# Mutating an antibody against a YugN-like protein

The target is a YugN-like family protein from Bacillaceae.

Target sequence: MQFEESRLNGKVLPFSMLEHIMHQHGIIRAGQWDYERITYDYKFEDMTNGDVYYLRIPCRVVEGEVERAHAKIEVLNPYLGKHYYPHGVEYNEEFPKNIVKHCKKLIDQIAAEIH

Starting antibody Fv (heavy chain H: and light chain L:, each numbered sequentially; target residues take no prefix): VH: EVQLQQSGPELVQPGASVKISCKTSGYDFELHHVHWVKQSHGKSLEWIGGILPDLEMASYKQSFKDKATLTVDKSSSTAYMELNSLTSEDSAVYYCATQGFEYWGQGTLVTVSA VL: DILLTQSPAILSVSPGERVSFSCRASQSLGEGVHWFQQRINGSPRLLIEYASSLLSGIPSRFSGSGSGTDFTLTINSVESEDIADYYCQQEQEDPITFGSGTKLEIK

Folding the sequences together gives this model.
Amino acid sequence: MQFEESRLNGKVLPFSMLEHIMHQHGIIRAGQWDYERITYDYKFEDMTNGDVYYLRIPCRVVEGEVERAHAKIEVLNPYLGKHYYPHGVEYNEEFPKNIVKHCKKLIDQIAAEIH
Amino acid sequence: EVQLQQSGPELVQPGASVKISCKTSGYDFELHHVHWVKQSHGKSLEWIGGILPDLEMASYKQSFKDKATLTVDKSSSTAYMELNSLTSEDSAVYYCATQGFEYWGQGTLVTVSA
Amino acid sequence: DILLTQSPAILSVSPGERVSFSCRASQSLGEGVHWFQQRINGSPRLLIEYASSLLSGIPSRFSGSGSGTDFTLTINSVESEDIADYYCQQEQEDPITFGSGTKLEIK
Repeated sequence: MQFEESRLNGKVLPFSMLEHIMHQHGIIRAGQWDYERITYDYKFEDMTNGDVYYLRIPCRVVEGEVERAHAKIEVLNPYLGKHYYPHGVEYNEEFPKNIVKHCKKLIDQIAAEIH
Repeated sequence: EVQLQQSGPELVQPGASVKISCKTSGYDFELHHVHWVKQSHGKSLEWIGGILPDLEMASYKQSFKDKATLTVDKSSSTAYMELNSLTSEDSAVYYCATQGFEYWGQGTLVTVSA
Repeated sequence: DILLTQSPAILSVSPGERVSFSCRASQSLGEGVHWFQQRINGSPRLLIEYASSLLSGIPSRFSGSGSGTDFTLTINSVESEDIADYYCQQEQEDPITFGSGTKLEIK
């Protein structure tokens, strides 16, 4: 599912600030930065039933800089998926209300930390 | 200011259980995992697991799945780790840490006597 | 599980020397390695996130570099307060893992 009209969408900040904010919320940048796009992943897992969820936060570079710490990054609308072994992550389903509510709280908190 | 305050040292007998507390303040406890880390004397750090308080969802390193149980008390912003069936191999310092590992508790020494 | 191998196990230096700590990953992590300091009887302290990003309040003599499988922590000019164990860590894949550690000593 996509969190349309999230308070994150359209926020622009320096890359160094984005990295720190995301890491301290447990939202991990997968792989190297490709200078055009960045995707941050928040994984959580319910060990009682083995369900694995990913909240994904896509970003794009809107202004490059010589020092990449100062590059300007735009945050886009987050989306939520559920991991199904071996098929991967599925995004087109209804998610439990408590999972969706948690993600909304997290999104709002991150947005409040970005001016 | 973010703070994690752990319960004091434990001296226990083999076969017993112990429950370590981690009282948090200065951040939104419900939104972030609390991680638990083991450090045996003179050894590296070993991740045990993490719990997300809002959902009360826990995950564990496979080797700790039957050893450790992670719980929370949301009303007191306190995380707990219970270690069962203790052996001398469980003697270590145990830490709690915030999501992202920026803030850590002071550690809790557990000593399992012979 | 992703193995993080640190070398050497012990570094012995004099104050003012430049030192480097090595961390090698068993698979590519991109830039997803973080560095911690642990003084005697202290808790781990996060120094660097994502290979090279220095946390606020950490002295500028600390720096980090690397990507893929090879990562380096550097202290430009060692001070006596830097005597500690140093660990690399990854969160890219579960389980979260820490490196074997490198002890910094003064001659």

Every structure and outcome here comes from computer prediction, and no binding was measured.

## H:H32N

H:H32N was predicted to leave the stability of the complex about unchanged. The histidine in CDR-H1 had rested against the target's H25, whereas the smaller asparagine only grazed Q24 and H25. That packing seemed to matter little, and the starting design remained the incumbent.

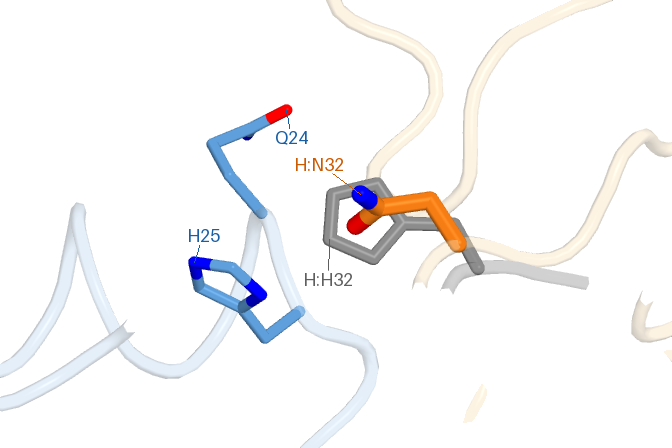
H:H32N beside Q24 and H25, with the old side chain in gray, the new one in orange and target residues in blue. These views use one predicted model apiece and draw its polar contacts as dashes; only those that persist from model to model count as bonds in the text.

## L:E49L

With L:E49L, predicted affinity improved. This framework glutamate had hydrogen-bonded to H20 and H23 on a target helix. Leucine gave up those bonds but still packed against both rings, perhaps covering them without the cost of shielding a charge from water. Elsewhere, H:L31 reached L106, H:L52 reached F44 and H:H33 gained a hydrogen bond to Y42. This design became the incumbent.

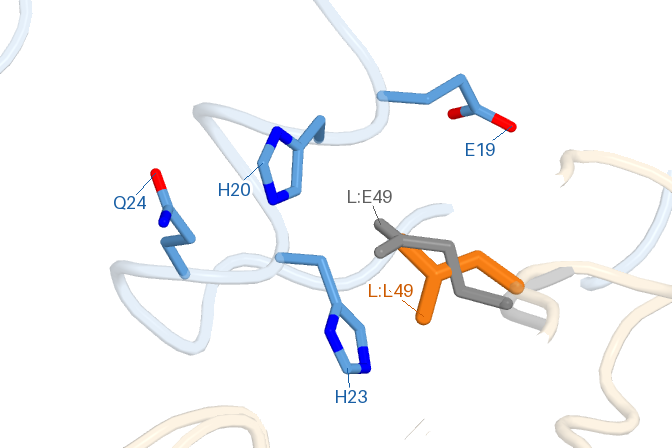
L:E49L with the target's E19, H20, H23 and Q24.

## L:G30Y

Compared with the incumbent, the binder carrying L:G30Y showed a large loss of predicted affinity. The CDR-L1 glycine had just brushed G31 and Q32. Tyrosine packed on G31, but neighboring L:E31 lost its salt bridge to R68, and H:H33 its bond to Y42. The loop may need glycine's small size or backbone freedom, and the glycine stayed.

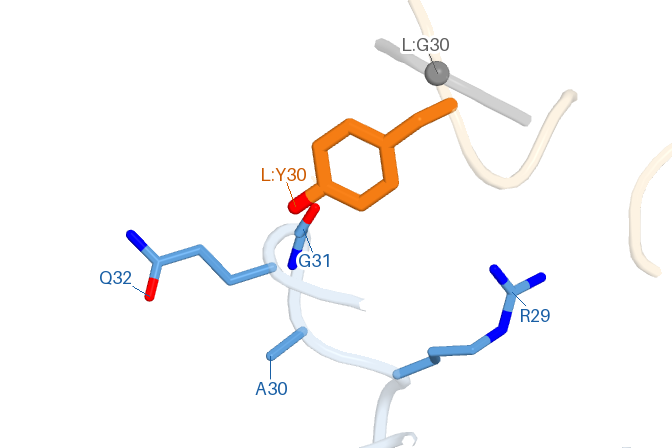
L:G30Y with target residues R29 through Q32.

## H:M57P + L:L29N + L:Y50Q

Together, H:M57P + L:L29N + L:Y50Q strongly destabilized the modelled complex and were discarded. In CDR-H2, proline traded methionine's packing on E45 and D46 for M47. L:N29 lost a marginal contact with G31. In CDR-L2, glutamine kept tyrosine's contact with E19 but lost H23 and R29, including a hydrogen bond to the R29 backbone. The salt bridge from L:E31 to R68 also broke. No single mutation could be blamed.

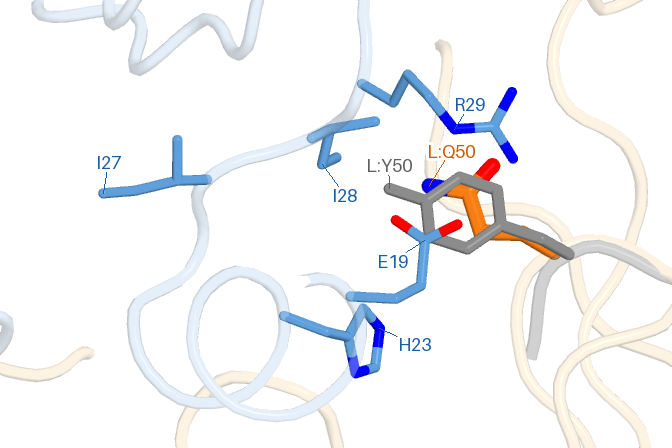
L:Y50Q with the target's E19, H23, I27, I28 and R29.

## H:M57I

Predicted affinity was essentially unaltered by H:M57I. Methionine had lain along E45 and D46, while the shorter, branched isoleucine made only glancing contact with E45 and M47. Methionine's packing apparently contributed little, and the incumbent stood.

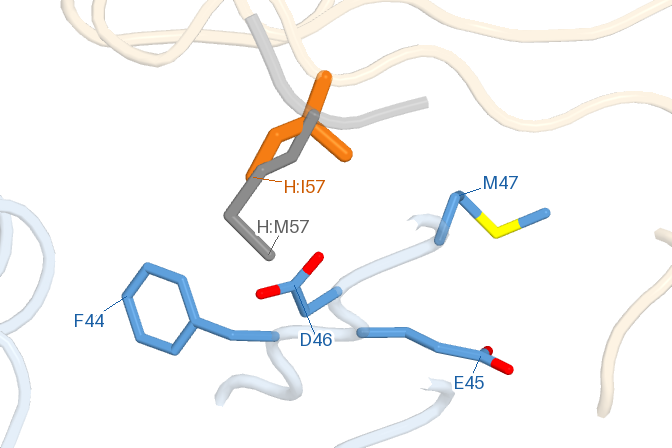
H:M57I with target residues F44 through M47.

## L:E91I

Relative to the incumbent, L:E91I brought no real change in predicted affinity. The CDR-L3 glutamate had hydrogen-bonded to H23 and packed on H23 and I28. Isoleucine kept the packing without the bond, suggesting that filling this space could serve as well as a polar interaction. The mutation was not kept.

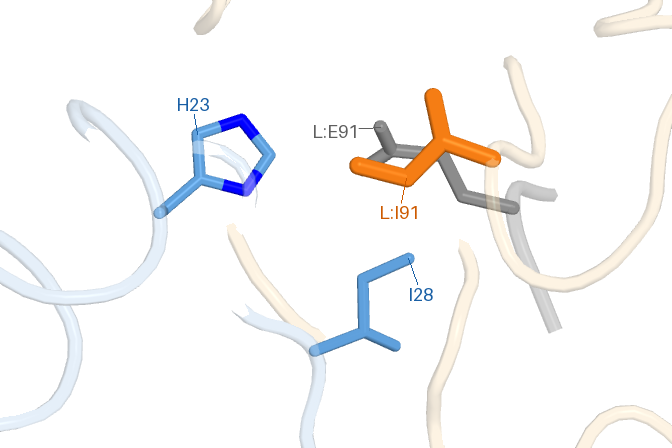
L:E91I with the target's H23 and I28.

## H:L52A + H:L55F + L:L55S

The combination H:L52A + H:L55F + L:L55S was predicted to destabilize the complex severely. Alanine at H:52 lost leucine's packing on F44 and H102. Phenylalanine at H:55 kept the same partners, F44, N98 and H102, and L:55 stayed barely in reach of H20. Salt bridges from H:D54 to K105 and L:D94 to K43 disappeared, although H:D28 picked up K105. A hole in the CDR-H2 hydrophobic patch was a plausible cause, but was not tested alone. All three were dropped.

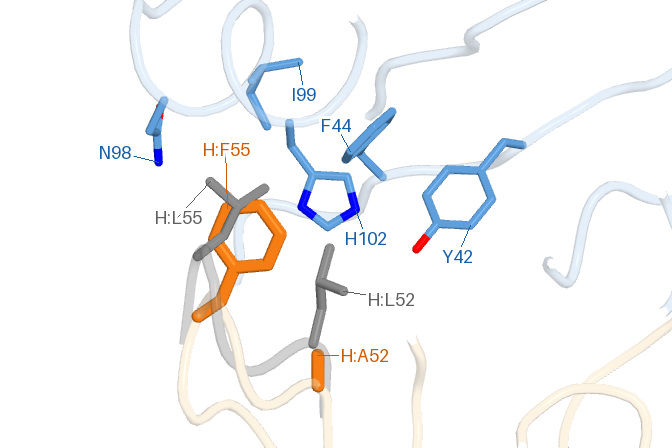
H:L52A and H:L55F with the target's Y42, F44, N98, I99 and H102.

## H:S59I + H:G100N + L:L49S

With H:S59I + H:G100N + L:L49S, predicted affinity was compromised. The two larger side chains added packing, H:I59 on E45 and H:N100 on H23 and Q24. Serine at L:49, however, lost leucine's hold on H20 and scarcely reached H23, while H:E102 lost its hydrogen bonds to H20 and Q24. The new packing may not have covered these losses along the helix, and the incumbent held.

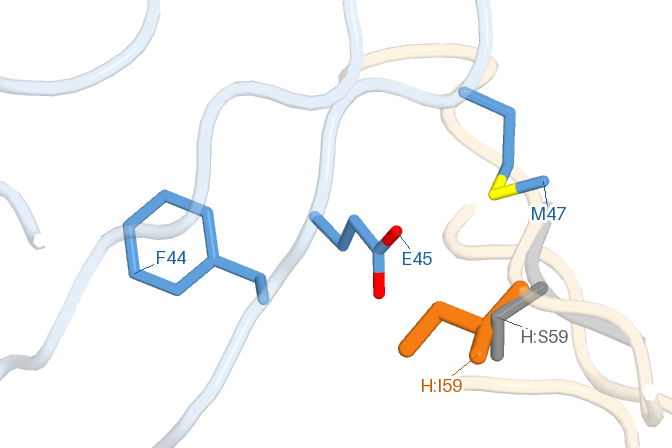
H:S59I with the target's F44, E45 and M47.

## L:E31F

Against the incumbent, the binder with L:E31F lost predicted affinity. Glutamate had formed salt bridges with R29 and R68, along with a backbone hydrogen bond to G31. Phenylalanine lost them all and leaned on E67 instead. A pair of arginines probably favors a negative partner, and the glutamate was retained.

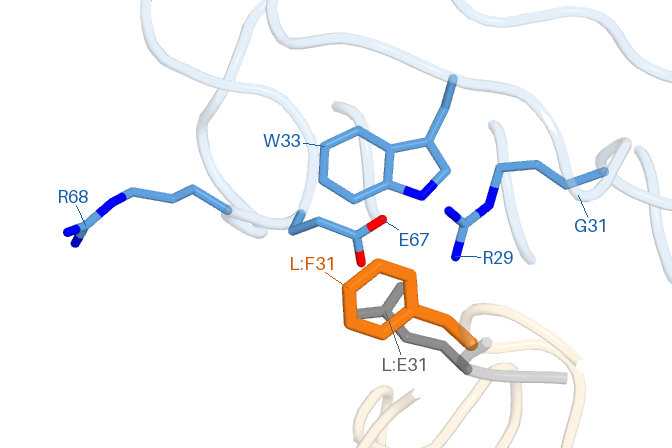
L:E31F with the target's R29, G31, E67 and R68.

## L:L49N

L:L49N destabilized the predicted complex, so leucine stayed. Asparagine hydrogen-bonded to H23 and packed against it, but no longer covered H20, and H:E102 lost its own bond to H20. Alongside the glutamate and serine results, this suggested that L:49 benefits more from nonpolar bulk than from hydrogen bonding.

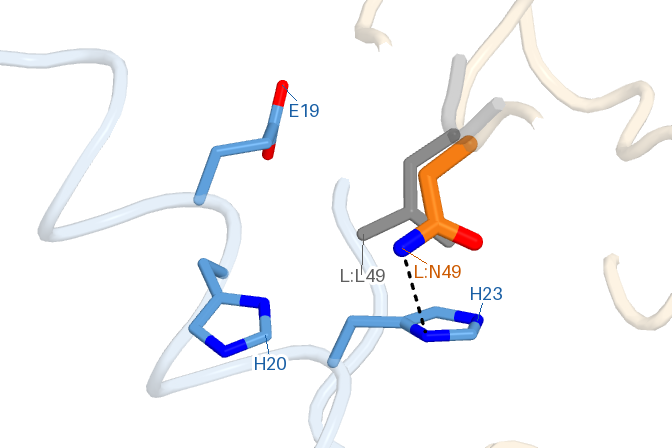
L:L49N with the target's E19, H20 and H23.

## H:H33F + L:E31M + L:E91G

For H:H33F + L:E31M + L:E91G, predicted affinity fell. Phenylalanine replaced the hydrogen bond to Y42 with packing. Methionine at L:31 abandoned R29 and R68 for E67, as phenylalanine had there. Glycine at L:91 lost H23 and hardly reached I28. Either light-chain mutation could have been costly, one removing a charge and the other leaving a gap. The set was rejected.

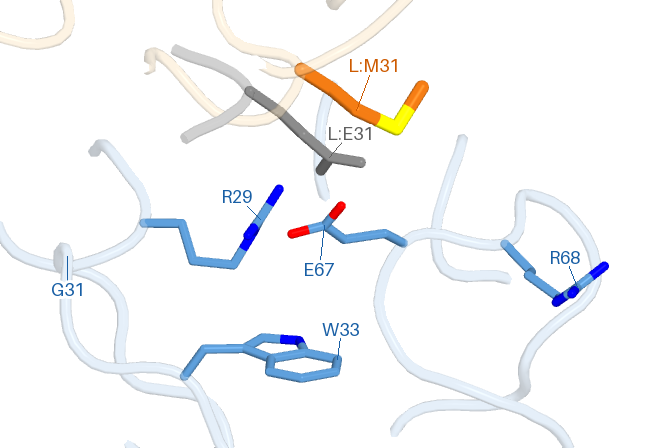
L:E31M with the target's R29, G31, E67 and R68.

## H:H33I + H:G100T + H:E102L

Next to the incumbent, the binder carrying H:H33I + H:G100T + H:E102L showed weaker predicted binding. In CDR-H3, threonine turned glycine's faint contact with H23 into hydrogen bonds and packing, and also reached G26. But leucine could not reproduce H:E102's bonds to H20 and Q24, isoleucine at H:33 lost Y42, and L:L49 slipped off H20. Gains at H23 seemingly failed to offset the losses, and none of the three was kept.

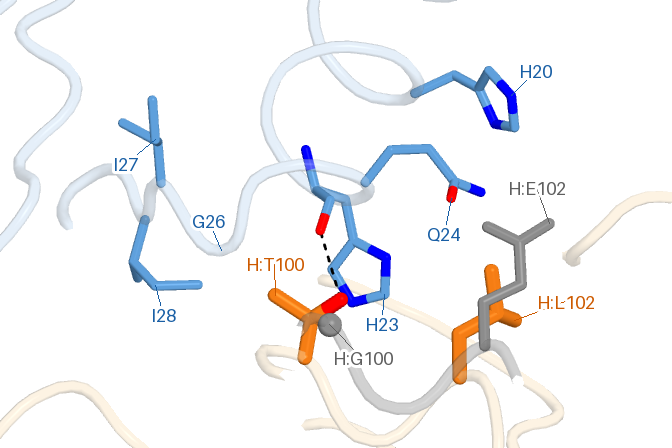
H:G100T and H:E102L with the target's H20, H23, Q24 and G26.

## H:D54S

H:D54S left the modelled complex about as stable as before. Serine preserved this CDR-H2 position's hydrogen bond to H102 but lost the salt bridge to K105. H:D28 paired with that lysine instead, which may have compensated. The incumbent kept its aspartate.

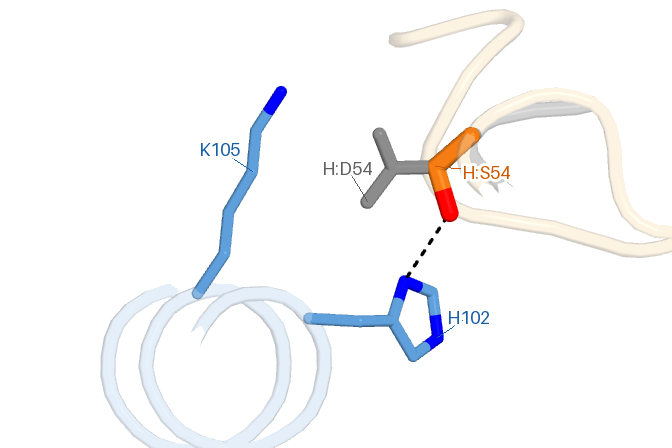
H:D54S with the target's H102 and K105.

## H:M57F

Predicted affinity rose with H:M57F. Phenylalanine kept methionine's contacts with E45 and D46 and added F44 and I99, bridging a target strand and helix. The broad ring probably reached a hydrophobic patch that methionine and isoleucine had left uncovered. L:Q92 also gained contacts with A30 and G31, while H:H33 lost its hydrogen bond to Y42. This design became the incumbent.

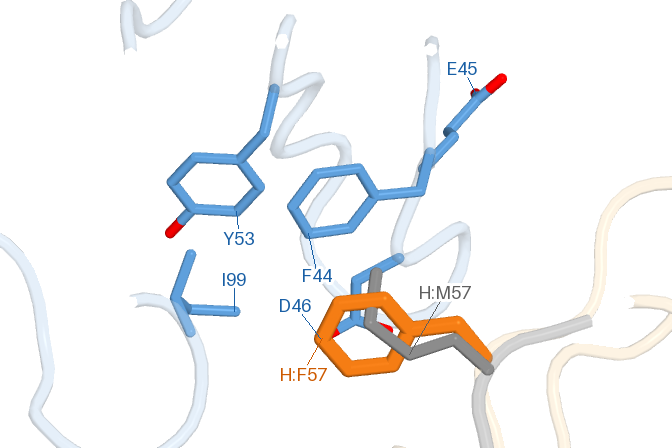
H:M57F with the target's F44, E45, D46 and I99.

## H:F57L + L:E91M + L:D94E

Compared with that incumbent, H:F57L + L:E91M + L:D94E gave a loss of predicted affinity. Leucine at H:57 held on to D46 alone. In CDR-L3, methionine exchanged the hydrogen bond to H23 for packing on I28, and the longer acid at L:94 lost the salt bridge to K43 while staying near the like-charged E45. The result fitted a preference for the ring at H:57 without isolating it, and the incumbent stayed.

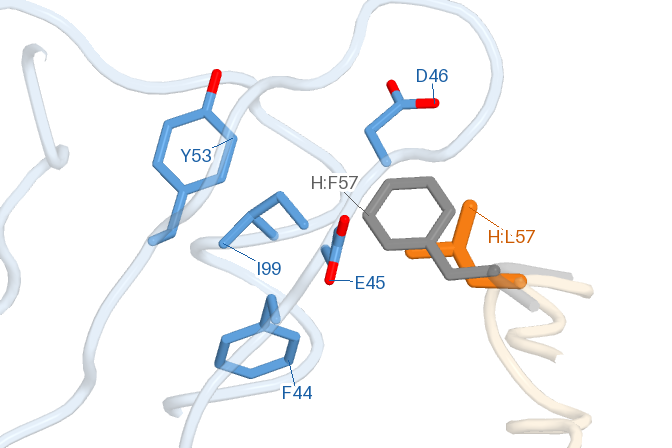
H:F57L with the target's F44, E45, D46 and I99.

## H:H33F + H:Q99M + L:L55I

H:H33F + H:Q99M + L:L55I stabilized the predicted complex. Phenylalanine packed on Y42, as histidine had. In CDR-H3, methionine lay against Q24 where glutamine had contacted H25 and G26, and L:I55 lost a faint contact with H20. New backbone hydrogen bonds joined H:G100 to Q24 and H:L31 to H25, and H:E30 formed a salt bridge with K105.

The heavy-chain loops may have settled more snugly, though no one mutation could be credited. H:H33F had also appeared in a losing combination, so its own effect remained unknown. All three were carried into the new incumbent.

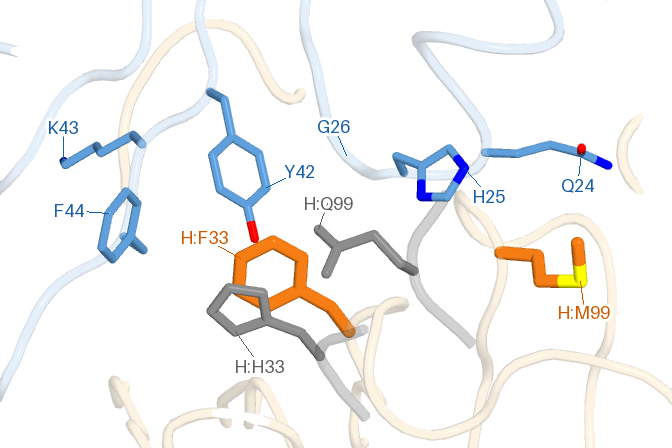
H:H33F and H:Q99M with the target's Q24, H25, G26 and Y42.

## H:Y103W + L:Y50S + L:D94N

With H:Y103W + L:Y50S + L:D94N, predicted affinity stayed about level. Tryptophan lost tyrosine's slight contact with Q24. Serine at L:50 gave up H23 and R29 but hydrogen-bonded to E19. Asparagine at L:94 shed both the attraction to K43 and the repulsion from E45, which may have cancelled. L:Y50 thus looked replaceable in this setting despite its many contacts. The incumbent was unchanged.

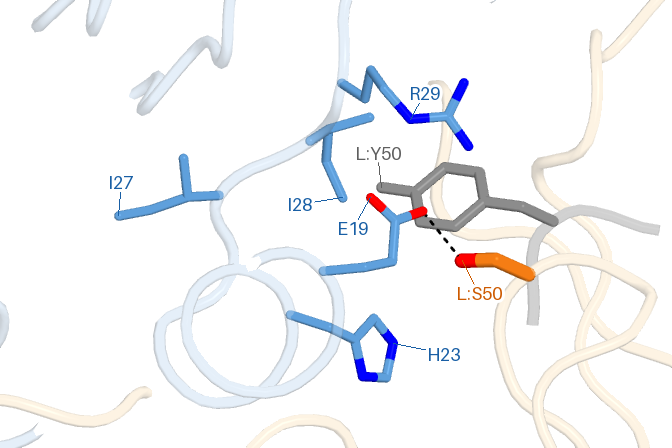
L:Y50S with the target's E19, H23, I27, I28 and R29.

## L:Q92I

The binder carrying L:Q92I roughly matched the incumbent in predicted affinity. Glutamine in CDR-L3 had hydrogen-bonded to the R29 backbone, whereas isoleucine packed on A30. The exchange appeared even, and the mutation was not adopted.

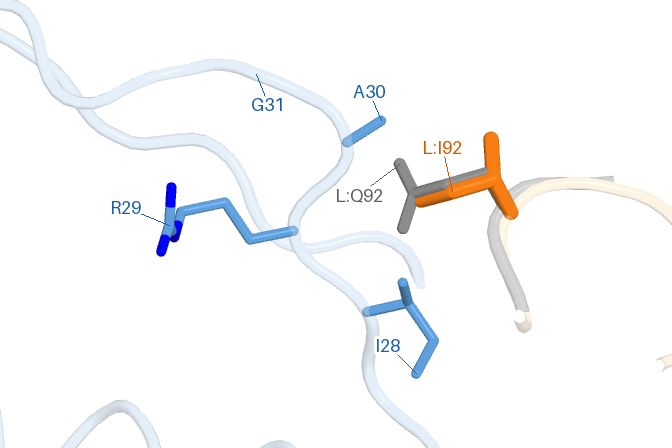
L:Q92I with target residues I28 through G31.

## What the predictions favor

The best design combined H:H33F + H:M57F + H:Q99M + L:E49L + L:L55I. It was predicted to bind far better than the starting antibody, with a confidently modelled interface.

Final sequence: VH: EVQLQQSGPELVQPGASVKISCKTSGYDFELHFVHWVKQSHGKSLEWIGGILPDLEFASYKQSFKDKATLTVDKSSSTAYMELNSLTSEDSAVYYCATMGFEYWGQGTLVTVSA VL: DILLTQSPAILSVSPGERVSFSCRASQSLGEGVHWFQQRINGSPRLLILYASSLISGIPSRFSGSGSGTDFTLTINSVESEDIADYYCQQEQEDPITFGSGTKLEIK

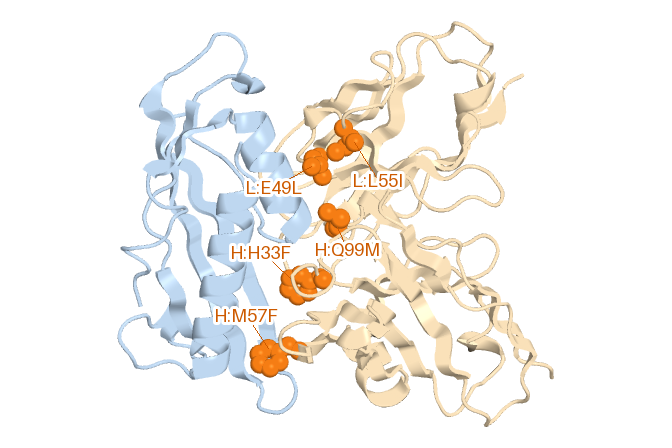
The whole final complex, with the target in pale blue, the binder in pale orange and side chains that differ from the start as orange spheres.

The clearest predicted gains came from hydrophobic side chains at two sites: leucine at L:49 against H23, and phenylalanine at H:57 over F44 and I99. Beside the latter, H:L52 and H:L55 covered F44 and H102. H:F33 on Y42 and H:M99 on Q24 were supported only as part of a group.

The predictions also favored an acid at L:31 facing R29 and R68, with glycine next door at L:30. H:E102's hydrogen bonds to H20 and Q24 looked worth preserving, though that evidence came from combinations. An acid near K105 seemed useful, but more than one position could supply it. H:32, H:54, L:91 and L:92 each tolerated a substitution without benefit.

The models argued against bulk at L:30, uncharged replacements at L:31, small polar residues at L:49 and, less certainly, cutting H:52 or L:91 down to tiny side chains. Extra hydrogen bonds to H23 did not make up for the contacts lost alongside them. Overall, the predictions favored covering this target's rings and hydrophobic patches while keeping its arginine pair matched with a negative charge.